The starting design is a 65-residue helical minibinder set against the mannitol/fructose-specific phosphotransferase system IIA component from Bacillales.

Target sequence: MAGHEIIQLNPFILEEDIQRIQHSITKIKKERSHIKLKNHLISLFDPHLFQQNIYLYDEFEIIRLIGDKMVQLGFIENGGIDDIIGRERMSSTSFNNVAVPHSMHMNALKSAISIVLNDKPVKWGNNSIQIIALIALNKDERRIFRDIYDSFIKILSEPENVYLLLKSKNYNGFINSLLSLMEV

Starting design: MSEFRREVRRLLEEIKEKGMSPEEAESFLRKFVSSSNKSLREGAKLVLLAIRFGIFSIDELLEIY

This is the structural model for those sequences.
Amino acid sequence: MAGHEIIQLNPFILEEDIQRIQHSITKIKKERSHIKLKNHLISLFDPHLFQQNIYLYDEFEIIRLIGDKMVQLGFIENGGIDDIIGRERMSSTSFNNVAVPHSMHMNALKSAISIVLNDKPVKWGNNSIQIIALIALNKDERRIFRDIYDSFIKILSEPENVYLLLKSKNYNGFINSLLSLMEV
Amino acid sequence: MSEFRREVRRLLEEIKEKGMSPEEAESFLRKFVSSSNKSLREGAKLVLLAIRFGIFSIDELLEIY
Repeated sequence: MAGHEIIQLNPFILEEDIQRIQHSITKIKKERSHIKLKNHLISLFDPHLFQQNIYLYDEFEIIRLIGDKMVQLGFIENGGIDDIIGRERMSSTSFNNVAVPHSMHMNALKSAISIVLNDKPVKWGNNSIQIIALIALNKDERRIFRDIYDSFIKILSEPENVYLLLKSKNYNGFINSLLSLMEV
Repeated sequence: MSEFRREVRRLLEEIKEKGMSPEEAESFLRKFVSSSNKSLREGAKLVLLAIRFGIFSIDELLEIY
């Protein structure tokens, strides 16, 4: 008898009800896509790769300090630090109030972004910056970085977003601000 | 494929086809960073930043987008 009850309900489905069901499905799909994007971005950050107020003589000393910690934690090998410094010597990776040091090679053991937030600017080449995002890439994880470019570059390209990120008091605050700035 | 992704691909393909130097590519892209077309404007900004960062080559960016 359960099959007869289901059949009888079909004749009363109105076109308006079908449209509401379709709208609800579209809304659920958008929510799932938003969660997936957030999870991909979070996977590139680590609380031990978040630092504040690092002031050294130049960008190369800062890269070595960050890189040494990434080596200690197993994200890159020691030779990866020299690769990142070498890339920075070819041309500054600073743009606006941000620097994004990285290797020309995708030789990271595990992909990650190491963050430094400074409450005062540091000299970085011929620029003055407050956010450092050292990007370490593993060649087998190229597709993850599409999400980084679509979201992370857009966020860093706007000065108001950079100022919001700089207000972060700790790692969780930084991650929450970053996630709130992502478009969905 | 989204309109944003189509504009990014189109810009990358033109840079590659014409063999633009980094300086030529920046000059080319700057024409569009103030475009009234949102997808073209945002695509040009993304490609300009990607060229400056130098993490991926033009061919690698075409594989991503």

In the binder's third helix, Ala50, Arg52 and Phe53 rest against target Tyr149, Phe95 and Ile153, respectively. In the following loop, Ile55 meets target His102 and Tyr149, while Phe56 lies against Met106, Phe145 and Tyr149. Binder Glu63, in the fourth helix, forms a salt bridge with target Arg142. Target Arg146 touches the binder's terminal Tyr65 and sits near the like charge of Arg5 in the first helix.

Throughout, residues numbered up to 65 belong to the binder and higher numbers to the target. Each mutant is made from the template, the best design so far. All structures are computational predictions, and all outcomes come from scoring their interfaces, with nothing measured.

What does Gly54Trp/Phe56Trp/Tyr65Asp do to the starting design?

Result: The mutant underperforms in silico and is set aside. It cannot be placed reliably on the target. Two tryptophans may crowd the loop, where Gly54 only grazed target Arg87 and His102, but the loss of the Tyr65 ring beside Arg146 could also matter.

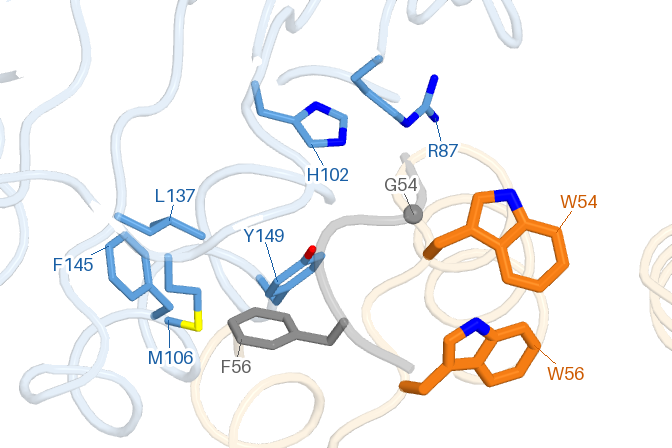
Phe56Trp and Gly54Trp are laid onto the template's pose near target Arg87, His102, Phe145 and Tyr149, with old side chains gray, new ones orange and target residues blue. Only one of the repeated predictions is pictured each time, with dashes for its possible hydrogen bonds; the description keeps to bonds found in a majority of the models.

How does Arg52Lys, an exchange of positive side chains in the third helix, fare?

Result: Predicted affinity rises, and this mutant becomes the template. Lysine leans on target Phe95 as arginine did, so that contact does not explain the gain. The binder shifts, however, bringing Leu46 against target Ile153 and Leu49 against Ser157. This added packing may outweigh the approach of binder Glu42 to the like-charged target Glu158.

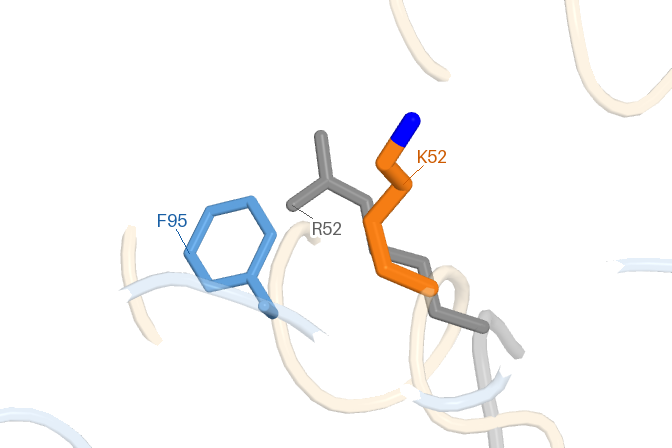
Arg52Lys is shown beside target Phe95.

What follows from adding charges to the third helix and the loop with Leu46Lys/Gly54Glu?

Result: The pair is predicted to be strongly deleterious, and the template stays. No dependable binding arrangement emerges. Lysine is probably a poor substitute for leucine against nonpolar target Ile153, and glutamate may not fit where the loop had glycine. Either could be responsible.

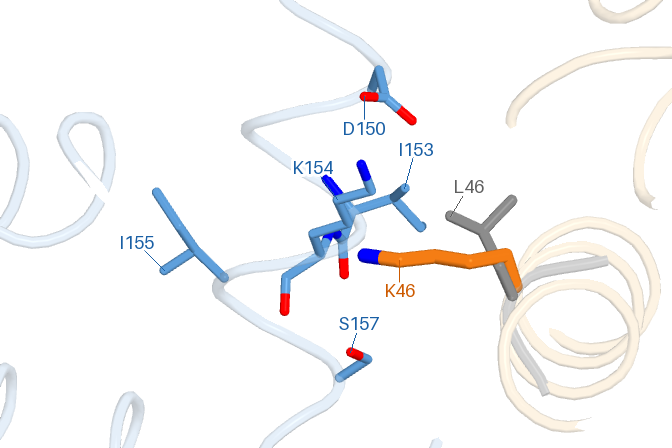
Leu46Lys is overlaid on the template's pose near target Asp150, Ile153, Lys154 and Ser157.

What happens when Phe4Met/Phe53Leu replaces two aromatic rings?

Result: The mutant outperforms the template by a wide margin in silico, and both edits are kept. Met4 retains the contact with target Lys154. Leu53 keeps Phe95, Val100 and a backbone hydrogen bond to Arg87, trades Ile153 for Thr93, and adds a backbone hydrogen bond to His102. Binder Lys52 now bonds to the backbone of target Ser94, although Leu46 and Leu49 leave Ile153 and Ser157. The smaller leucine plausibly lets the helix end settle closer, but neither edit is tested alone.

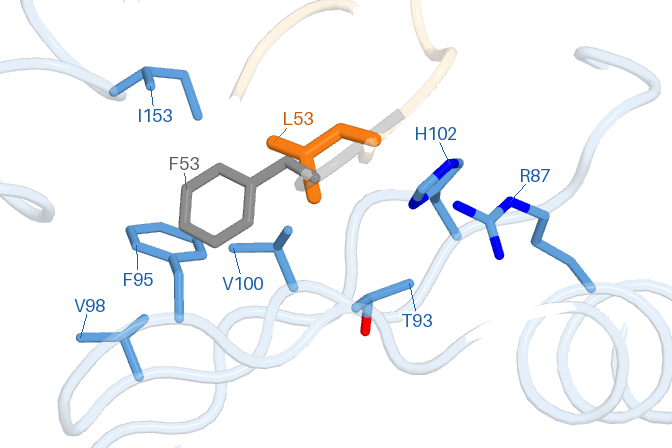
Phe53Leu appears among target Arg87, Thr93, Phe95, Val100, His102 and Ile153.

How does the interface respond to Leu49Met/Ile55Tyr?

Result: Predicted affinity falls sharply, so neither edit is retained. Met49 touches target Phe95 and Ile153 as leucine did. Tyr55 keeps His102 and Phe145, reaches Ser103 and Leu137, and hydrogen-bonds to the Ile135 backbone. Yet the binder moves, parting Met4 from target Lys154, Leu53 from Thr93 and Phe56 from Arg146. The larger ring may gain its contacts at the expense of the overall fit.

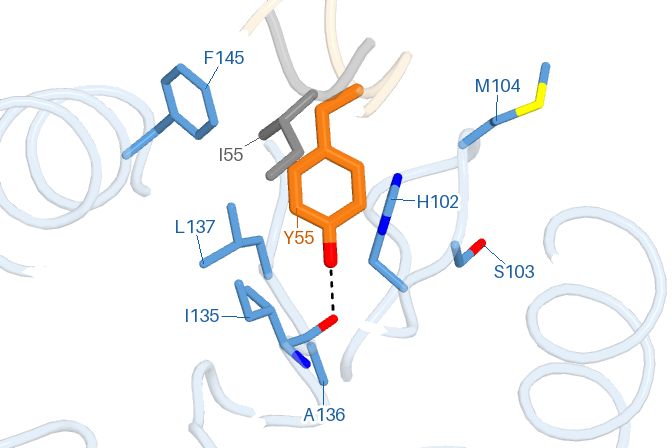
Ile55Tyr is drawn with target His102, Ser103, Ile135, Leu137 and Phe145.

What is the effect of Leu49Gln/Lys52Ser/Ile64Glu, spanning the third and fourth helices?

Result: These edits are predicted to destabilize the complex greatly and are dropped. Gln49 loses target Phe95 and Ile153, and Ser52 loses the hydrogen bonds to Arg87 and Ser94. Ile64 lay against Arg146 and Tyr149, whereas Glu64, in a shifted pose, meets Met106, Arg142 and Phe145. The salt bridge from binder Arg5 to target Asp150 also breaks. Polar groups probably suit these largely nonpolar patches poorly, though no single edit can be blamed.

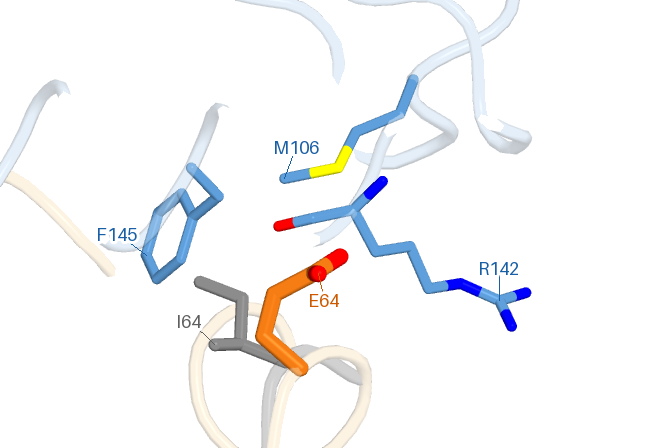
Ile64Glu is shown near target Met106, Arg142 and Phe145, with the old binder laid onto the new pose.

Where does Ala50Gly/Leu61Met stand relative to the template?

Result: It is predicted to be about neutral, and the template is unchanged. Position 50 only brushes target Tyr149 with either residue, while Met61 has less contact with that ring than Leu61 had. The leucine's contact therefore seems to contribute little.

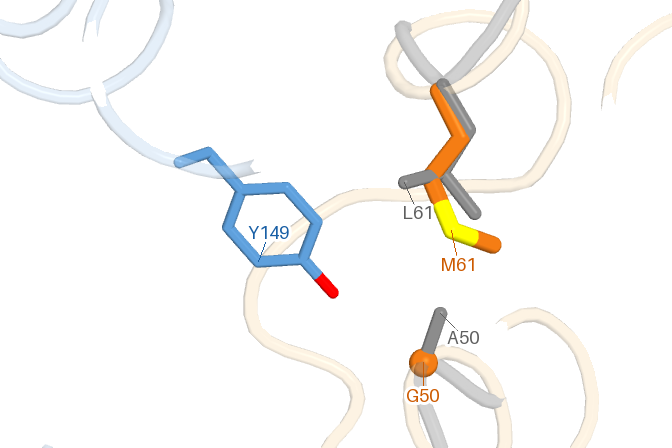
Leu61Met and Ala50Gly are shown with target Tyr149.

What about Leu49Ile/Ala50His, at neighboring positions of the third helix?

Result: This mutant is superior by the score and takes over as template. Ile49 keeps target Phe95 and exchanges Ile153 for Ser157. His50 reaches further than alanine, lying against Tyr149 and Ile153 and hydrogen-bonding to Tyr149. Binder Ile55 gains Tyr149 and a backbone hydrogen bond to Arg142, while giving up Phe145. A ring that can both pack and hydrogen-bond seems well suited to tyrosine, although the credit belongs to the pair.

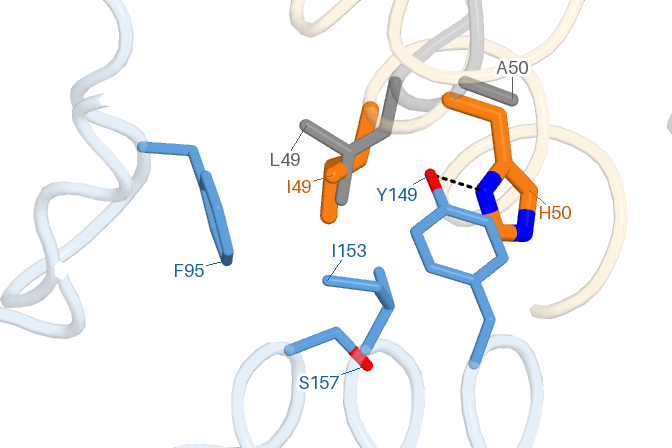
Leu49Ile and Ala50His appear with target Phe95, Tyr149, Ile153 and Ser157.

What comes of replacing two charged residues through Arg5His/Glu63His?

Result: The change is predicted to be deleterious and is not adopted. In the template, Arg5 forms a salt bridge with target Asp150, and Glu63 with Arg146. Each histidine hardly reaches the former partner. Being mostly uncharged, histidine presumably cannot replace either attraction.

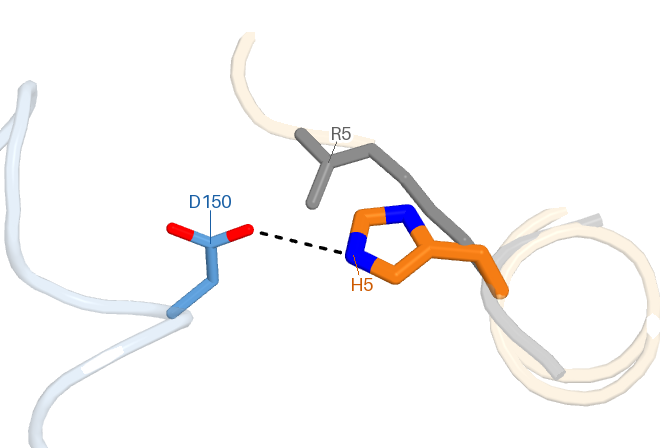
Arg5His is drawn beside target Asp150.

How does Glu60Asp/Glu63Asp/Tyr65Trp, near the binder's C-terminus, compare?

Result: It is far inferior by the score, so the template holds. Asp60 preserves the salt bridge to target Arg142, and Trp65 touches Asp150 as tyrosine did. Asp63, however, loses the bridge to Arg146, and binder Ile55 loses its backbone hydrogen bond to Arg142. Aspartate is one methylene shorter than glutamate, which suggests that reach matters here as well as charge.

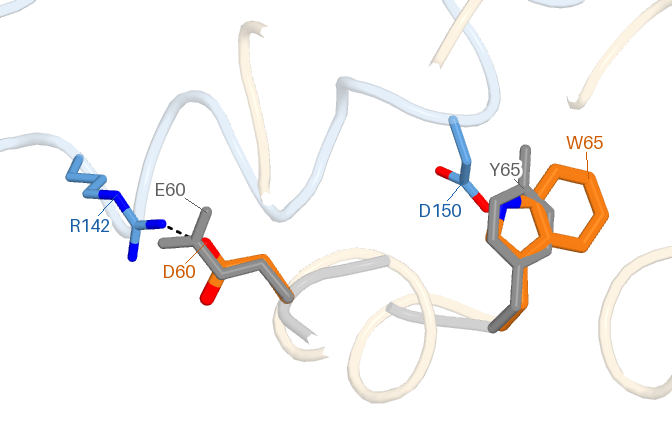
Glu60Asp and Tyr65Trp are shown with target Arg142 and Asp150.

What does the single loop edit Phe56Leu do?

Result: Predicted affinity falls, and Phe56 stays in the template. The ring spans target Arg142, Phe145, Arg146 and Tyr149, whereas leucine reaches only Arg146 and Tyr149. Binder Ile55 picks up Phe145, apparently without making up for the smaller covered surface.

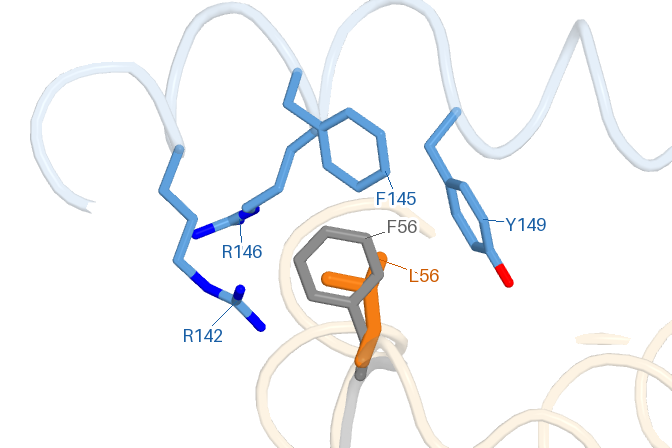
Phe56Leu is seen against target Arg142, Phe145, Arg146 and Tyr149.

And how does Phe56Gly/Glu63Asp fare?

Result: The mutant underperforms badly in silico and is discarded. Its placement is too uncertain for contacts to be read. Glycine removes the side chain that covered the patch around target Tyr149 and may loosen the loop, while the shorter acid may again fall short of Arg146.

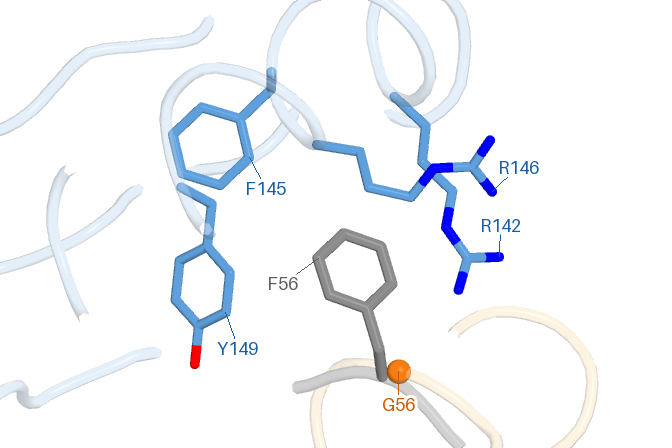
Phe56Gly is drawn with target Arg142, Phe145, Arg146 and Tyr149.

What happens with adjacent leucines in the loop, Ile55Leu/Phe56Leu?

Result: The pair is predicted to destabilize the complex and is not kept. Leu55 reproduces isoleucine's contacts with target His102 and Tyr149 and its backbone bond to Arg142. Leu56 again loses Arg142 and Phe145, though binder Leu61 regains Tyr149. Since Phe56Leu alone also underperforms, it is the likelier cause.

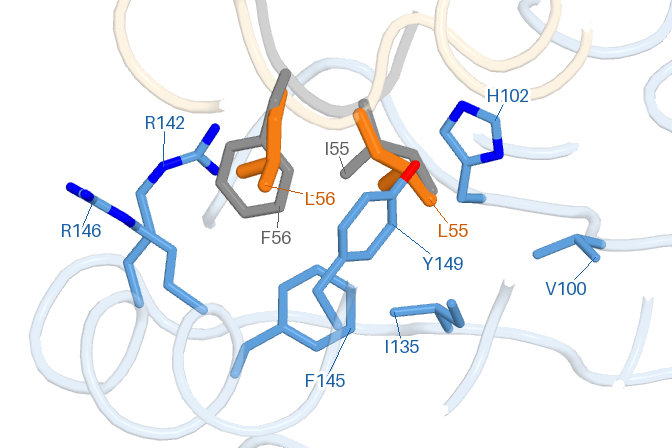
Ile55Leu and Phe56Leu appear among target His102, Arg142, Phe145, Arg146 and Tyr149.

What is the effect of Glu60Asp by itself?

Result: The mutant is inferior by the score, so Glu60 remains. The salt bridge to target Arg142 survives, but the backbone hydrogen bond between binder Ile55 and that arginine disappears. The shorter acid may draw Arg142 away from the loop. The penalty is smaller than for Glu60Asp/Glu63Asp/Tyr65Trp, implying a further cost from one or both of those other edits.

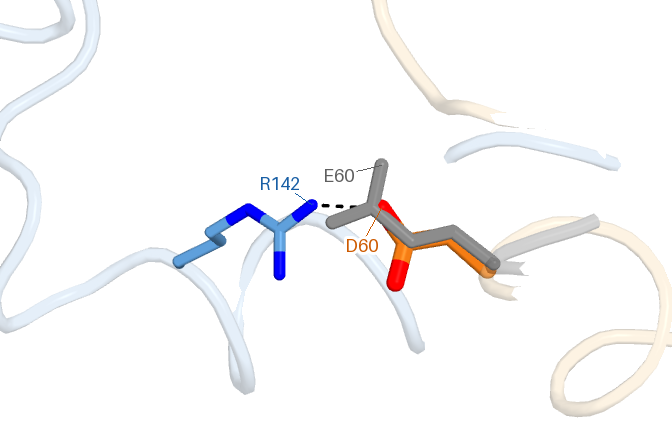
Glu60Asp is shown next to target Arg142.

How does Glu42Arg/Lys45Arg/Phe56Leu, combining third-helix and loop edits, turn out?

Result: The combination is predicted to be beneficial and becomes the template. Glu42 and Lys45 had no lasting target contact, whereas both arginines form salt bridges with target Glu158. Binder Ile49 gains Ile153, and His50 moves its hydrogen bond from Tyr149 to Asp150. Binder Arg5 loses its bridge to Asp150 and nears the like-charged Lys154. Leu56 again covers only Arg146 and Tyr149. Because Phe56Leu alone was deleterious on the same template, the arginine pair most likely supplies the gain.

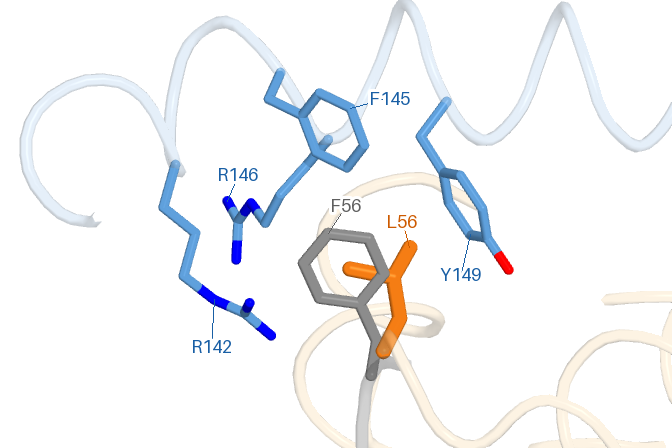
Phe56Leu is pictured with target Arg142, Phe145, Arg146 and Tyr149.

This last template is the best design overall and far outperforms the start in silico, with a confidently predicted interface. It carries Phe4Met/Glu42Arg/Lys45Arg/Leu49Ile/Ala50His/Arg52Lys/Phe53Leu/Phe56Leu.

Final design: MSEMRREVRRLLEEIKEKGMSPEEAESFLRKFVSSSNKSLRRGARLVLIHIKLGILSIDELLEIY

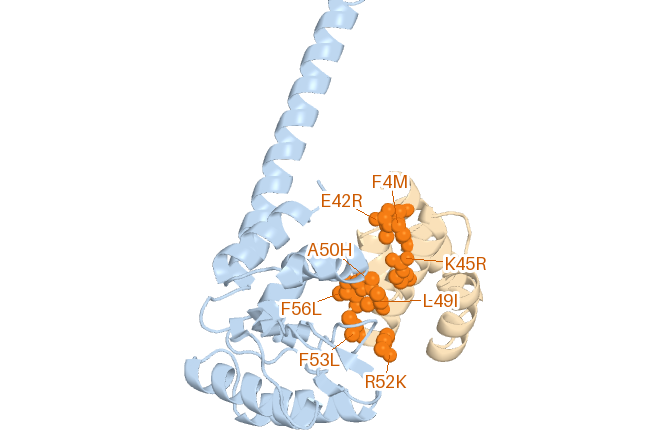
The whole final complex is shown with the target pale blue, the binder pale orange and side chains that differ from the start as orange spheres.

Against this target, the predictions favor a nonpolar center of moderately sized side chains: Ile49 and Leu53 around target Phe95 and Ile153, Leu46 beside Ile153, and an aliphatic residue at 55 against His102 and Tyr149. They favor lysine over arginine at 52 and, together with Ile49, histidine at 50 beside target Tyr149 and Asp150. At 56 they prefer phenylalanine, even though the final design carries leucine; restoring it alongside the new arginines is untested.

Around this center, the predictions favor long, complementary charges: arginines at binder 42 and 45 for target Glu158, and glutamates at 60 and 63 for Arg142 and Arg146. They disfavor shortening Glu60. On the less direct evidence of combined edits, they also disfavor shortening or neutralizing Glu63, large or charged replacements for Gly54, tyrosine at 55, glycine or tryptophan at 56, and polar side chains at 46, 49 and 64.